The binder covers a patch of a BadM/Rrf2 family transcriptional regulator made up of a helical face, adjoining strands and a loop rich in glycine and arginine. The patch offers nonpolar side chains, exposed backbone groups and several positive charges, and the binder is an 86-residue minibinder. Nothing here has been measured: the structures and the effects of the substitutions are all computed predictions.

Target sequence: MQISLYTDYALRVLVYLSIHQNRLSSINEIATCYDISQNHLMKVVHHLGKADLISTVRGRKGGLQLSRPPSEITLGSIVRHTEDTEQPIKCGKCIIKEACAIKTIIHKAFDAFYNVLDQYTLDCILQDYDKLEVLLTTIRPQHIDCKTTFS

Starting design: NWPSDDEIDEMYNEVKKYIPGEDLGQLMYDILELYDELYEEGVDNISDDEADYRFKDVVSEYVEEGDEAYDNLLKIFKKYFEIMKQ

The two are predicted to dock like this:
């Protein structure tokens, strides 16, 4: 089982916003920092907005921010919104569905997965805040020219 | 009713013809948020005039009324709203 690209991007967005909580951040800014597609990121951000994990101010001078402090956002809540695991196994037309225990066992496994993730908040994964702030504030695209100076 | 990921990709490519890259992602987010609002209100309950007003409200944050981009963005947003109604 592999966590989806959407979940990966969602976690990156939320980490970025956690580091820059004192200002709004644009989709273009985040996409440039991580060197990822704005198109893919826009879809992820839209899903995070529907999940009330982020909020936005409209317009060119607007942007994205967390809807609440990182200490109030569990990893389980993030992954539930970015992974569709409500039906981890589809038994609709299976002839043994009423007598089969496989669906129940798989659901228990996913419950345990989310129970673990629910024990951790977004601020728990920001263990080295100062180092993350440097990495996510310093622009280092593969082809960045020499006129950008960092101390 | 909600546009598919492929339809959102198509809309993104249409919109990017009329808006600078630095504004593209945010404009797309703003319009998708508006579509969510319209969907929750019931797309059949929203008049064409109401929808037009709300599309103009979003677009005016990025381009001036009278610019070629203004009318083209409104056409794109109307197109994808009609797809959502189906």
């Amino acid at each position: 089982m592999q966590i989806s690209l959407y979940t990966d991007y969602a976690l990156r967005v939320l980490v970025y916003l956690s580091i820059h909580q004192n200002r709004l951040s644009s989709i273009n800014e985040i996409a440039t920092c991580y060197d990822i597609s704005q198109n893919h990121l826009m879809k992820v951000v839209h899903h995070l907005g529907k999940a009330d994990l982020i909020s936005t101010v409209r317009g060119r001078k607007g942007g994205l921010q967390l809807s609440r402090p990182p200490s109030e956002i569990t990893l389980g809540s993030i992954v539930r919104h970015t992974e569709d695991t409500e039906q981890p196994i589809k038994c609709g037309k299976c002839i043994i569905k009423e007598a089969c225990a496989i669906k129940t066992i798989i659901h228990k496994a996913f419950d345990a997965f989310y129970n673990v993730l629910d024990q951790y908040t977004l601020d728990c994964i920001l263990q080295d805040y100062d180092k993350l702030e440097v990495l996510l504030t310093t622009i280092r695209p593969q082809h960045i020219d020499c006129k950008t100076t960092f101390s | 009713n909600w546009p598919s990921d492929d339809e959102i990709d198509e809309m993104y490519n249409e919109v990017k013809k009329y808006i600078p890259g630095e504004d593209l992602g945010q404009l797309m987010y703003d319009i998708l948020e508006l579509y969510d609002e319209l969907y929750e209100e019931g797309v059949d309950n929203i008049s064409d005039d109401e929808a037009d007003y709300r599309f103009k409200d979003v677009v005016s944050e990025y381009v001036e009324e009278g610019d070629e981009a203004y009318d083209n963005l409104l056409k794109i947003f109307k197109k994808y709203f009609e797809i959502m109604k189906q």

The binder's second helix runs across the patch, from target Gln38 past Met42 to His46, Lys50 and Arg58. Its first helix lies against target Asn39 and Lys43, and its third meets the target loop at Gly59 and Arg60. Each mutant is made from the best design so far and compared with it.

The Glu33Gln mutant is predicted to keep about the affinity of the starting design. Glu33, in the binder's second helix, forms a salt bridge with target Arg58. Glutamine has nearly the same shape but no charge, and it finds no lasting partner. The bridge appears dispensable, perhaps because binder Asp30 and Glu37 also engage that arginine. The substitution is not kept.

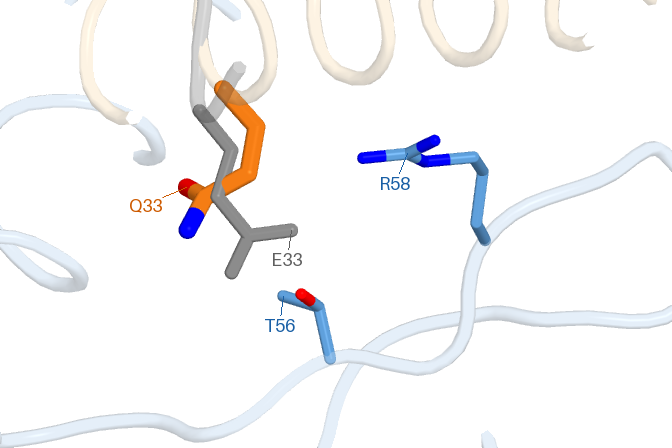
Glu33Gln beside target Thr56 and Arg58, with the old side chain in gray, the new one in orange and the target's residues in blue. Dashes in these pictures mark polar contacts in a single prediction; the discussion ignores those that don't recur across predictions.

Glu22Ser is neutral for predicted binding. Near the start of the second helix, the glutamate only grazes target Asn28, and the shorter serine does the same. With so little contact to lose, neither length nor charge seems to matter much, and the starting design stays.

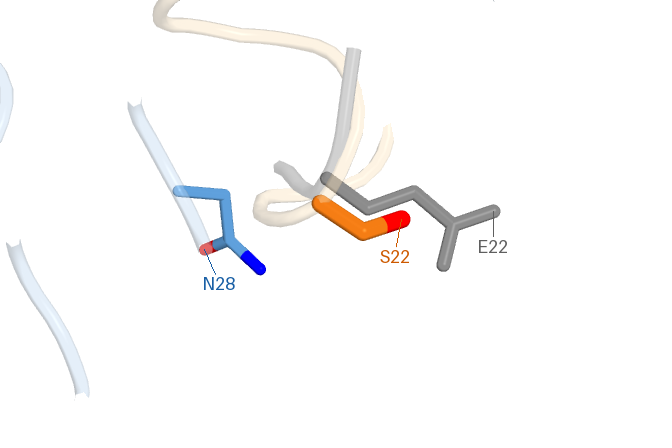
Glu22Ser next to target Asn28.

Per the model, binding moves downward after Leu32His. Leu32, in the second helix, rests against target Met42. Histidine keeps that contact and also reaches target His46, but binder Trp2 loses its hold on His46 and binder Glu33 its bridge to target Arg58. A flat, polar ring probably suits the nonpolar methionine less well than leucine does, and it may unsettle its neighbors. Leucine is retained.

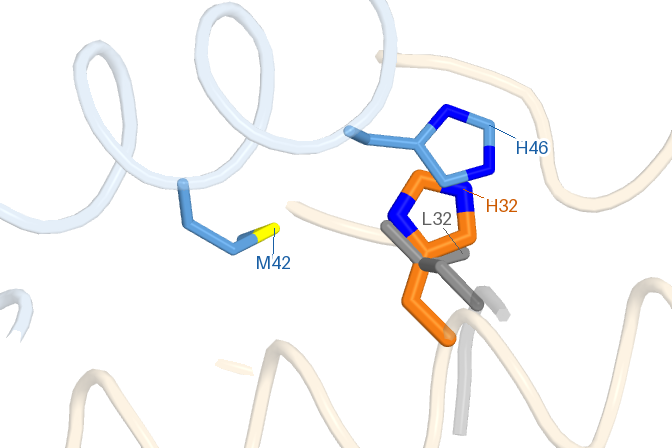
Leu32His with target Met42 and His46.

For Asp5Leu together with Gly25Leu, the predicted effect on binding is unfavorable. In the first helix, Asp5 hardly reaches target Lys43, whereas Leu5 lies against target Asn39 and His40. In the second, Gly25 makes a backbone hydrogen bond to target Gln38, which Leu25 exchanges for packing against target Ile27, Asn28, Gln38 and Met42.

The effects spread. Binder Ile8 shifts from target Met42 to Asn39, and binder Tyr12 gains a hydrogen bond to Gln38, but binder Gly21 loses its bond to Gln38 and binder Asp9 its salt bridge to Lys43. A bulky residue in place of glycine may prevent the helix from approaching closely, though the two substitutions cannot be judged separately. Neither is kept.

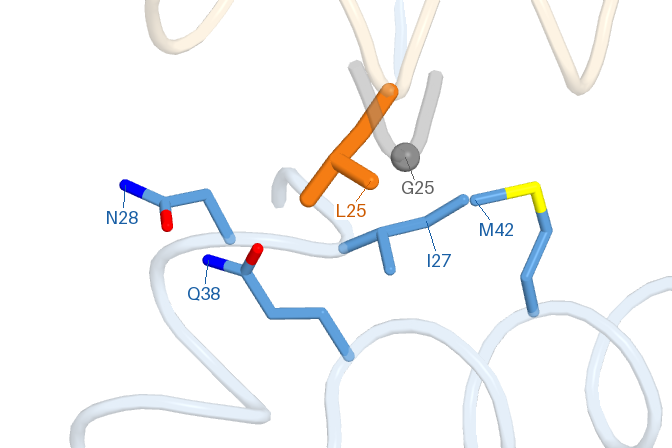
Gly25Leu among target Ile27, Asn28, Gln38 and Met42.

The Tyr62Trp mutant, built from the starting design, is predicted to be the stronger binder. Both residues lie against target Gly59 and Arg60 from the third helix, and both make a backbone hydrogen bond to Arg60, so the contacts alone do not explain the gain. Glycine leaves the loop's backbone exposed, and the broader indole ring may cover it better. This mutant becomes the best design so far.

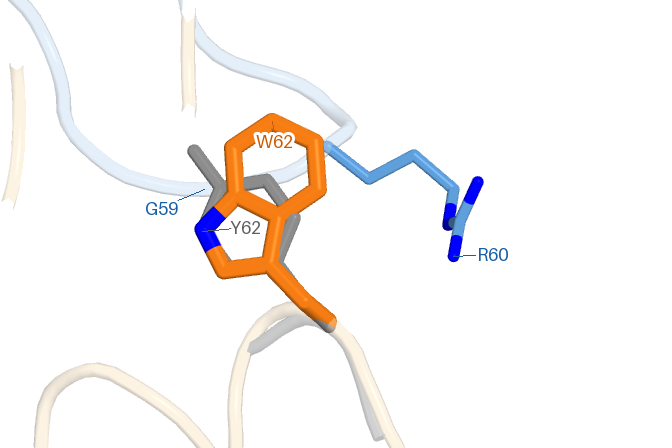
Tyr62Trp at target Gly59 and Arg60.

The Tyr12Trp mutant is expected to gain affinity for the target. Tyr12, in the first helix, contacts target Gln38 and Asn39. Tryptophan preserves these contacts and extends to target Met42. The flexible, sulfur-containing side chain of methionine fits well against aromatic rings, so the added reach is a plausible source of the improvement. Trp12 is carried forward alongside Trp62.

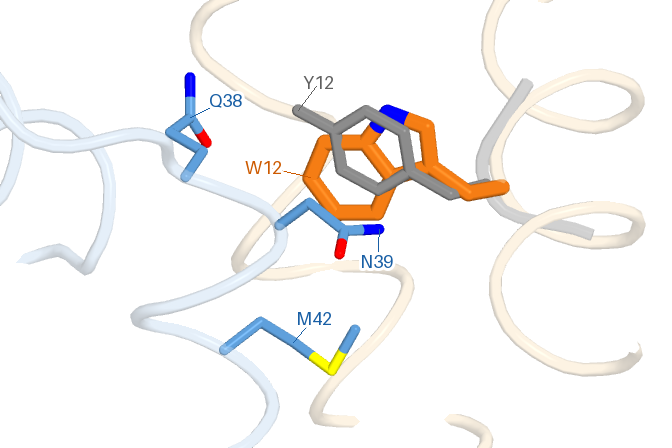
Tyr12Trp with target Gln38, Asn39 and Met42.

Gln26Ile combined with Glu37Asp is strongly unfavorable for predicted binding. Both positions are in the second helix. Binder Gln26 nestles against target Ile27 and hydrogen bonds to its backbone, while isoleucine, with no polar group on its side chain, merely brushes target Ser26 and Gly59. Asp37, one methylene shorter than glutamate, no longer bridges to target Arg58. Binder Trp62 also loses its backbone bond to target Arg60. Either substitution could account for much of the drop, and both are discarded.

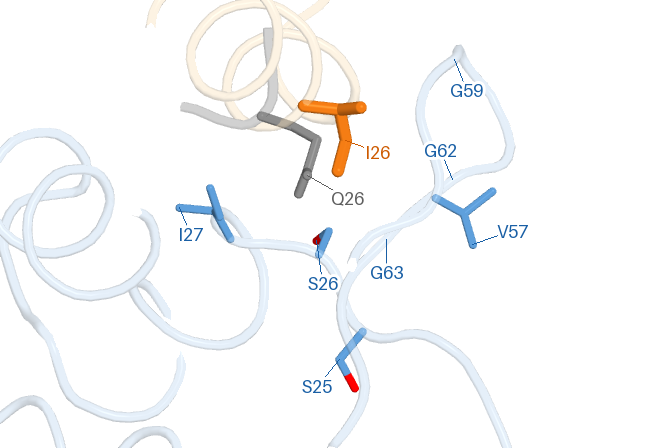
Gln26Ile near target Ser26, Ile27, Gly59 and their neighbors.

After Gly21Glu and Tyr70Phe, modelled binding moves neither up nor down to any clear degree. Position 21, at the start of the second helix, bonds to target Gln38 through its backbone, which glutamate does as glycine did. Position 70, in the fourth helix, has no persistent contact with the target as either residue. The pair is not adopted.

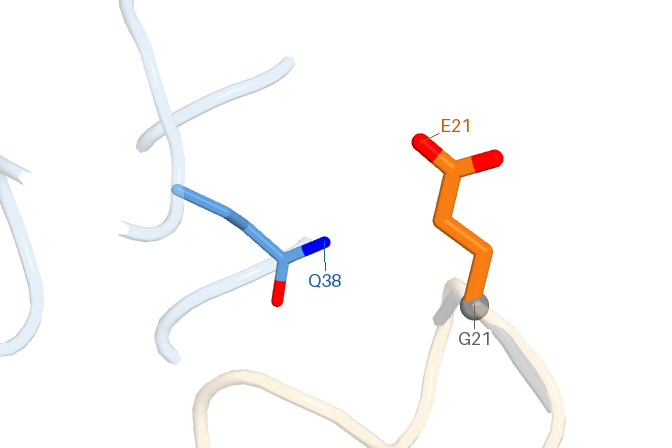
Gly21Glu beside target Gln38.

For Leu32Pro with Val58Ala, the computed effect on binding is highly unfavorable. In the best design so far, binder Leu32 sits against target Met42 and His46, and binder Val58, in the third helix, just skims target Arg58. The mutant cannot be placed reliably on the target, so its contacts are unknown. Proline lacks the backbone amide hydrogen that a helix needs, which makes disruption of the second helix the likely cause, although a contribution from Val58Ala cannot be excluded. Both are dropped.

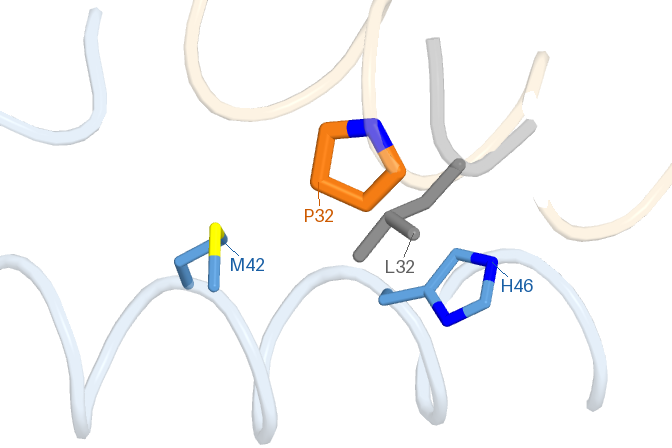
Leu32Pro with target Met42 and His46.

The mutant carrying Asp5Glu and Gln26Asn is predicted to bind more strongly than the best design so far. Where Asp5 scarcely meets target Lys43, the longer Glu5 lies along it and forms a salt bridge. Asn26 retains an amide, keeps the packing and hydrogen bond with target Ile27, and adds contact with target Ser26. Elsewhere, binder Glu61 gains a backbone-to-backbone bond with target Arg60, while binder Tyr29 leaves target Ile27 and binder Glu33 loses a hydrogen bond to target Thr56. Either substitution could be responsible for the gain, and both are carried forward.

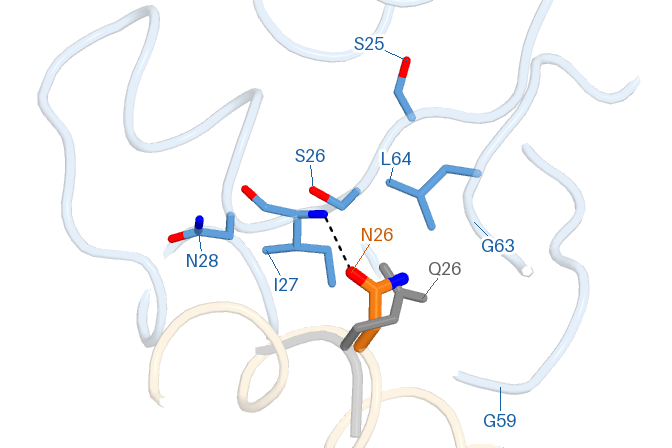
Gln26Asn with target Ser26, Ile27, Asn28 and nearby residues.

The double mutant Trp12Phe and Trp62Tyr is predicted to lose a great deal of affinity. Phe12 still meets target Gln38 and Asn39 but no longer Met42. Tyr62 keeps its loop contacts and even adds a hydrogen bond to the backbone of target Gly59. Binder Ile8, Asp23 and Tyr29 gain packing, but binder Glu22 and Asn26 lose some, and binder Glu61 gives up its bond to target Arg60. The loss cannot be apportioned, but it agrees with the single mutants that favor tryptophan at each site. Both tryptophans stay.

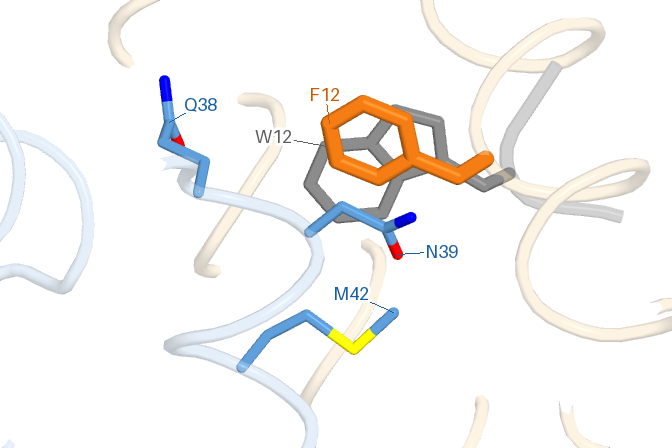
Trp12Phe facing target Gln38, Asn39 and Met42.

Gly21Glu on its own is neutral for computed binding. The backbone bond to target Gln38 again survives, and binder Glu22 loses its packing against target Asn28 at no evident cost. A contact made by the backbone can tolerate a new side chain if there is room for it, as there seems to be here. Gly21 remains.

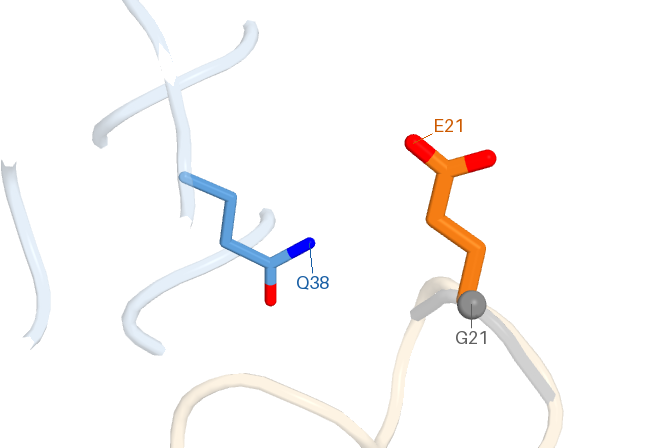
Gly21Glu and target Gln38.

Per the model, binding after Glu33Lys stays about level. Reversing the charge removes this position's salt bridge to target Arg58, and the lysine makes only glancing contact with target Thr56. Binder Glu37 also loses its bridge, but binder Asp57 forms a new one to the same arginine. The acidic residues around it appear able to stand in for one another, which also fits the Glu33Gln result. The substitution is not kept.

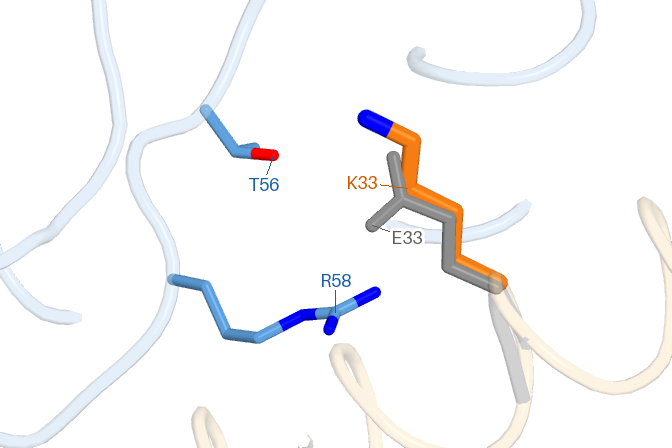
Glu33Lys near target Thr56 and Arg58.

For Asn26Trp, the predicted effect on binding is very unfavorable. Tryptophan spreads over target Ile27, Thr56, Gly62, Gly63 and Leu64 and bonds to the backbone of target Gly59, but the asparagine's bond to the Ile27 backbone is gone. At target Arg58, binder Asp30 trades packing for a salt bridge and binder Glu33 loses its bridge, while binder Glu22 comes away from target Asn28. Glutamine and asparagine both make the Ile27 bond, whereas isoleucine and tryptophan do not, which suggests that a well-placed amide matters more here than broad contact. Asn26 is retained.

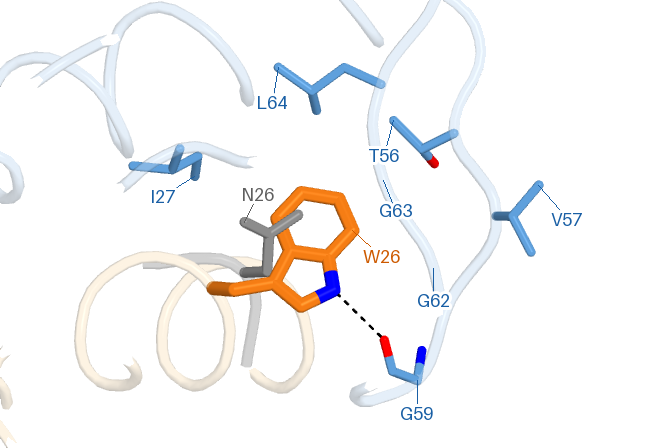
Asn26Trp among target Ile27, Thr56, Gly59, Gly62, Gly63 and Leu64.

The Leu32Phe mutant, built from the best design so far, is modelled as the weaker binder. Leucine touches both target Met42 and His46, but phenylalanine holds only Met42, and a new contact between binder Ile8 and target Lys43 does not make up the difference. Since histidine and the nonpolar phenylalanine both fall short, the site probably favors leucine's branched shape over a flat ring. Leu32 stays.

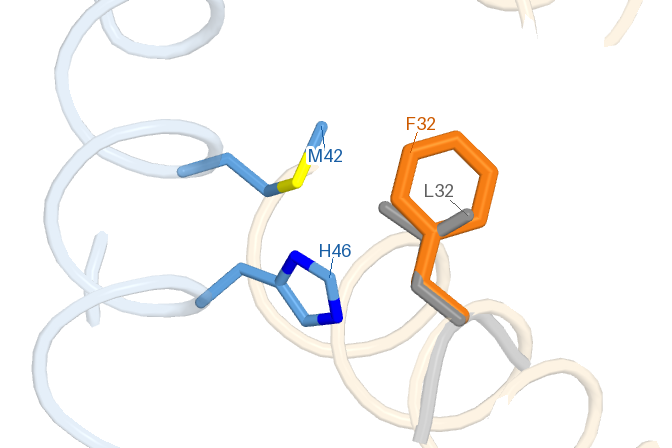
Leu32Phe beside target Met42 and His46.

The Trp2Glu mutant is expected to keep roughly the affinity of the best design so far. Trp2, in the binder's N-terminal loop, leans on target His46, while glutamate only lightly touches target His47 and Lys50. This tryptophan seems to contribute little, possibly because a terminal loop is mobile and the second helix already covers His46. The design is left unchanged.

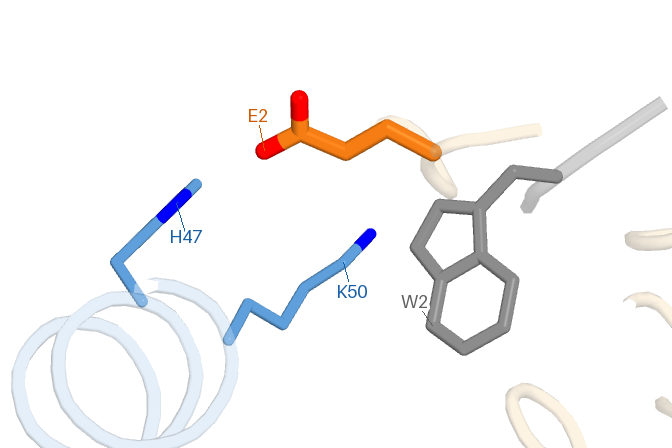
Trp2Glu near target His47 and Lys50, with the old binder superimposed on the new pose.

Glu22Ala is neutral for predicted binding. In the best design so far, Glu22 rests against target Asn28, and alanine makes only faint contact with target Asn28 and Gln38. As with serine, shortening the side chain has little effect, so the position appears peripheral. Glu22 stays.

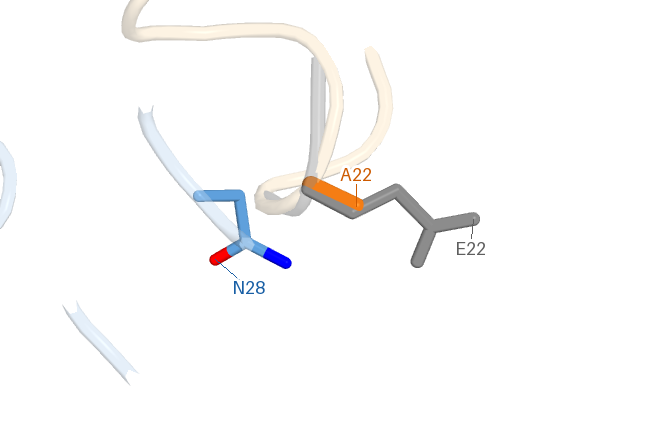
Glu22Ala next to target Asn28.

The best design overall carries Asp5Glu, Tyr12Trp, Gln26Asn and Tyr62Trp. It is predicted to bind far better than the starting design, and its interface is modelled with confidence.

Final design: NWPSEDEIDEMWNEVKKYIPGEDLGNLMYDILELYDELYEEGVDNISDDEADYRFKDVVSEWVEEGDEAYDNLLKIFKKYFEIMKQ

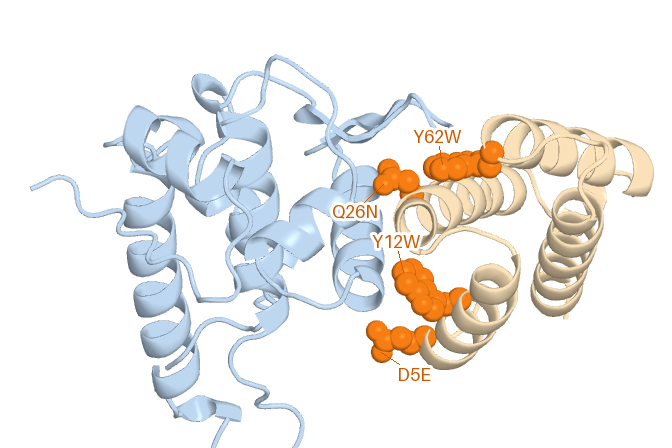
The whole final complex, with the target in pale blue, the binder in pale orange and the side chains that differ from the start as orange spheres.

Against this target, the predictions favor tryptophan at binder position 12, reaching target Met42, and at position 62, covering target Gly59 and Arg60. Each is supported by a single substitution. In the second helix they favor leucine at 32, against target Met42 and His46, and an amide at 26 that bonds to the backbone of target Ile27. Asn26 is favored jointly with Glu5, an acid long enough to pair with target Lys43. Acidic residues surround target Arg58, but binder position 33 tolerates the changes tried, as do positions 2, 21 and 22.

The predictions argue against rings at 32 and tryptophan at 26. From double mutants only, they also caution against proline in the second helix, isoleucine at 26, a shorter acid at 37, and leucines at 5 and 25. Added contact is favored where it preserves the hydrogen bonds to target Ile27 and Gln38, and bulk that displaces those bonds is best avoided.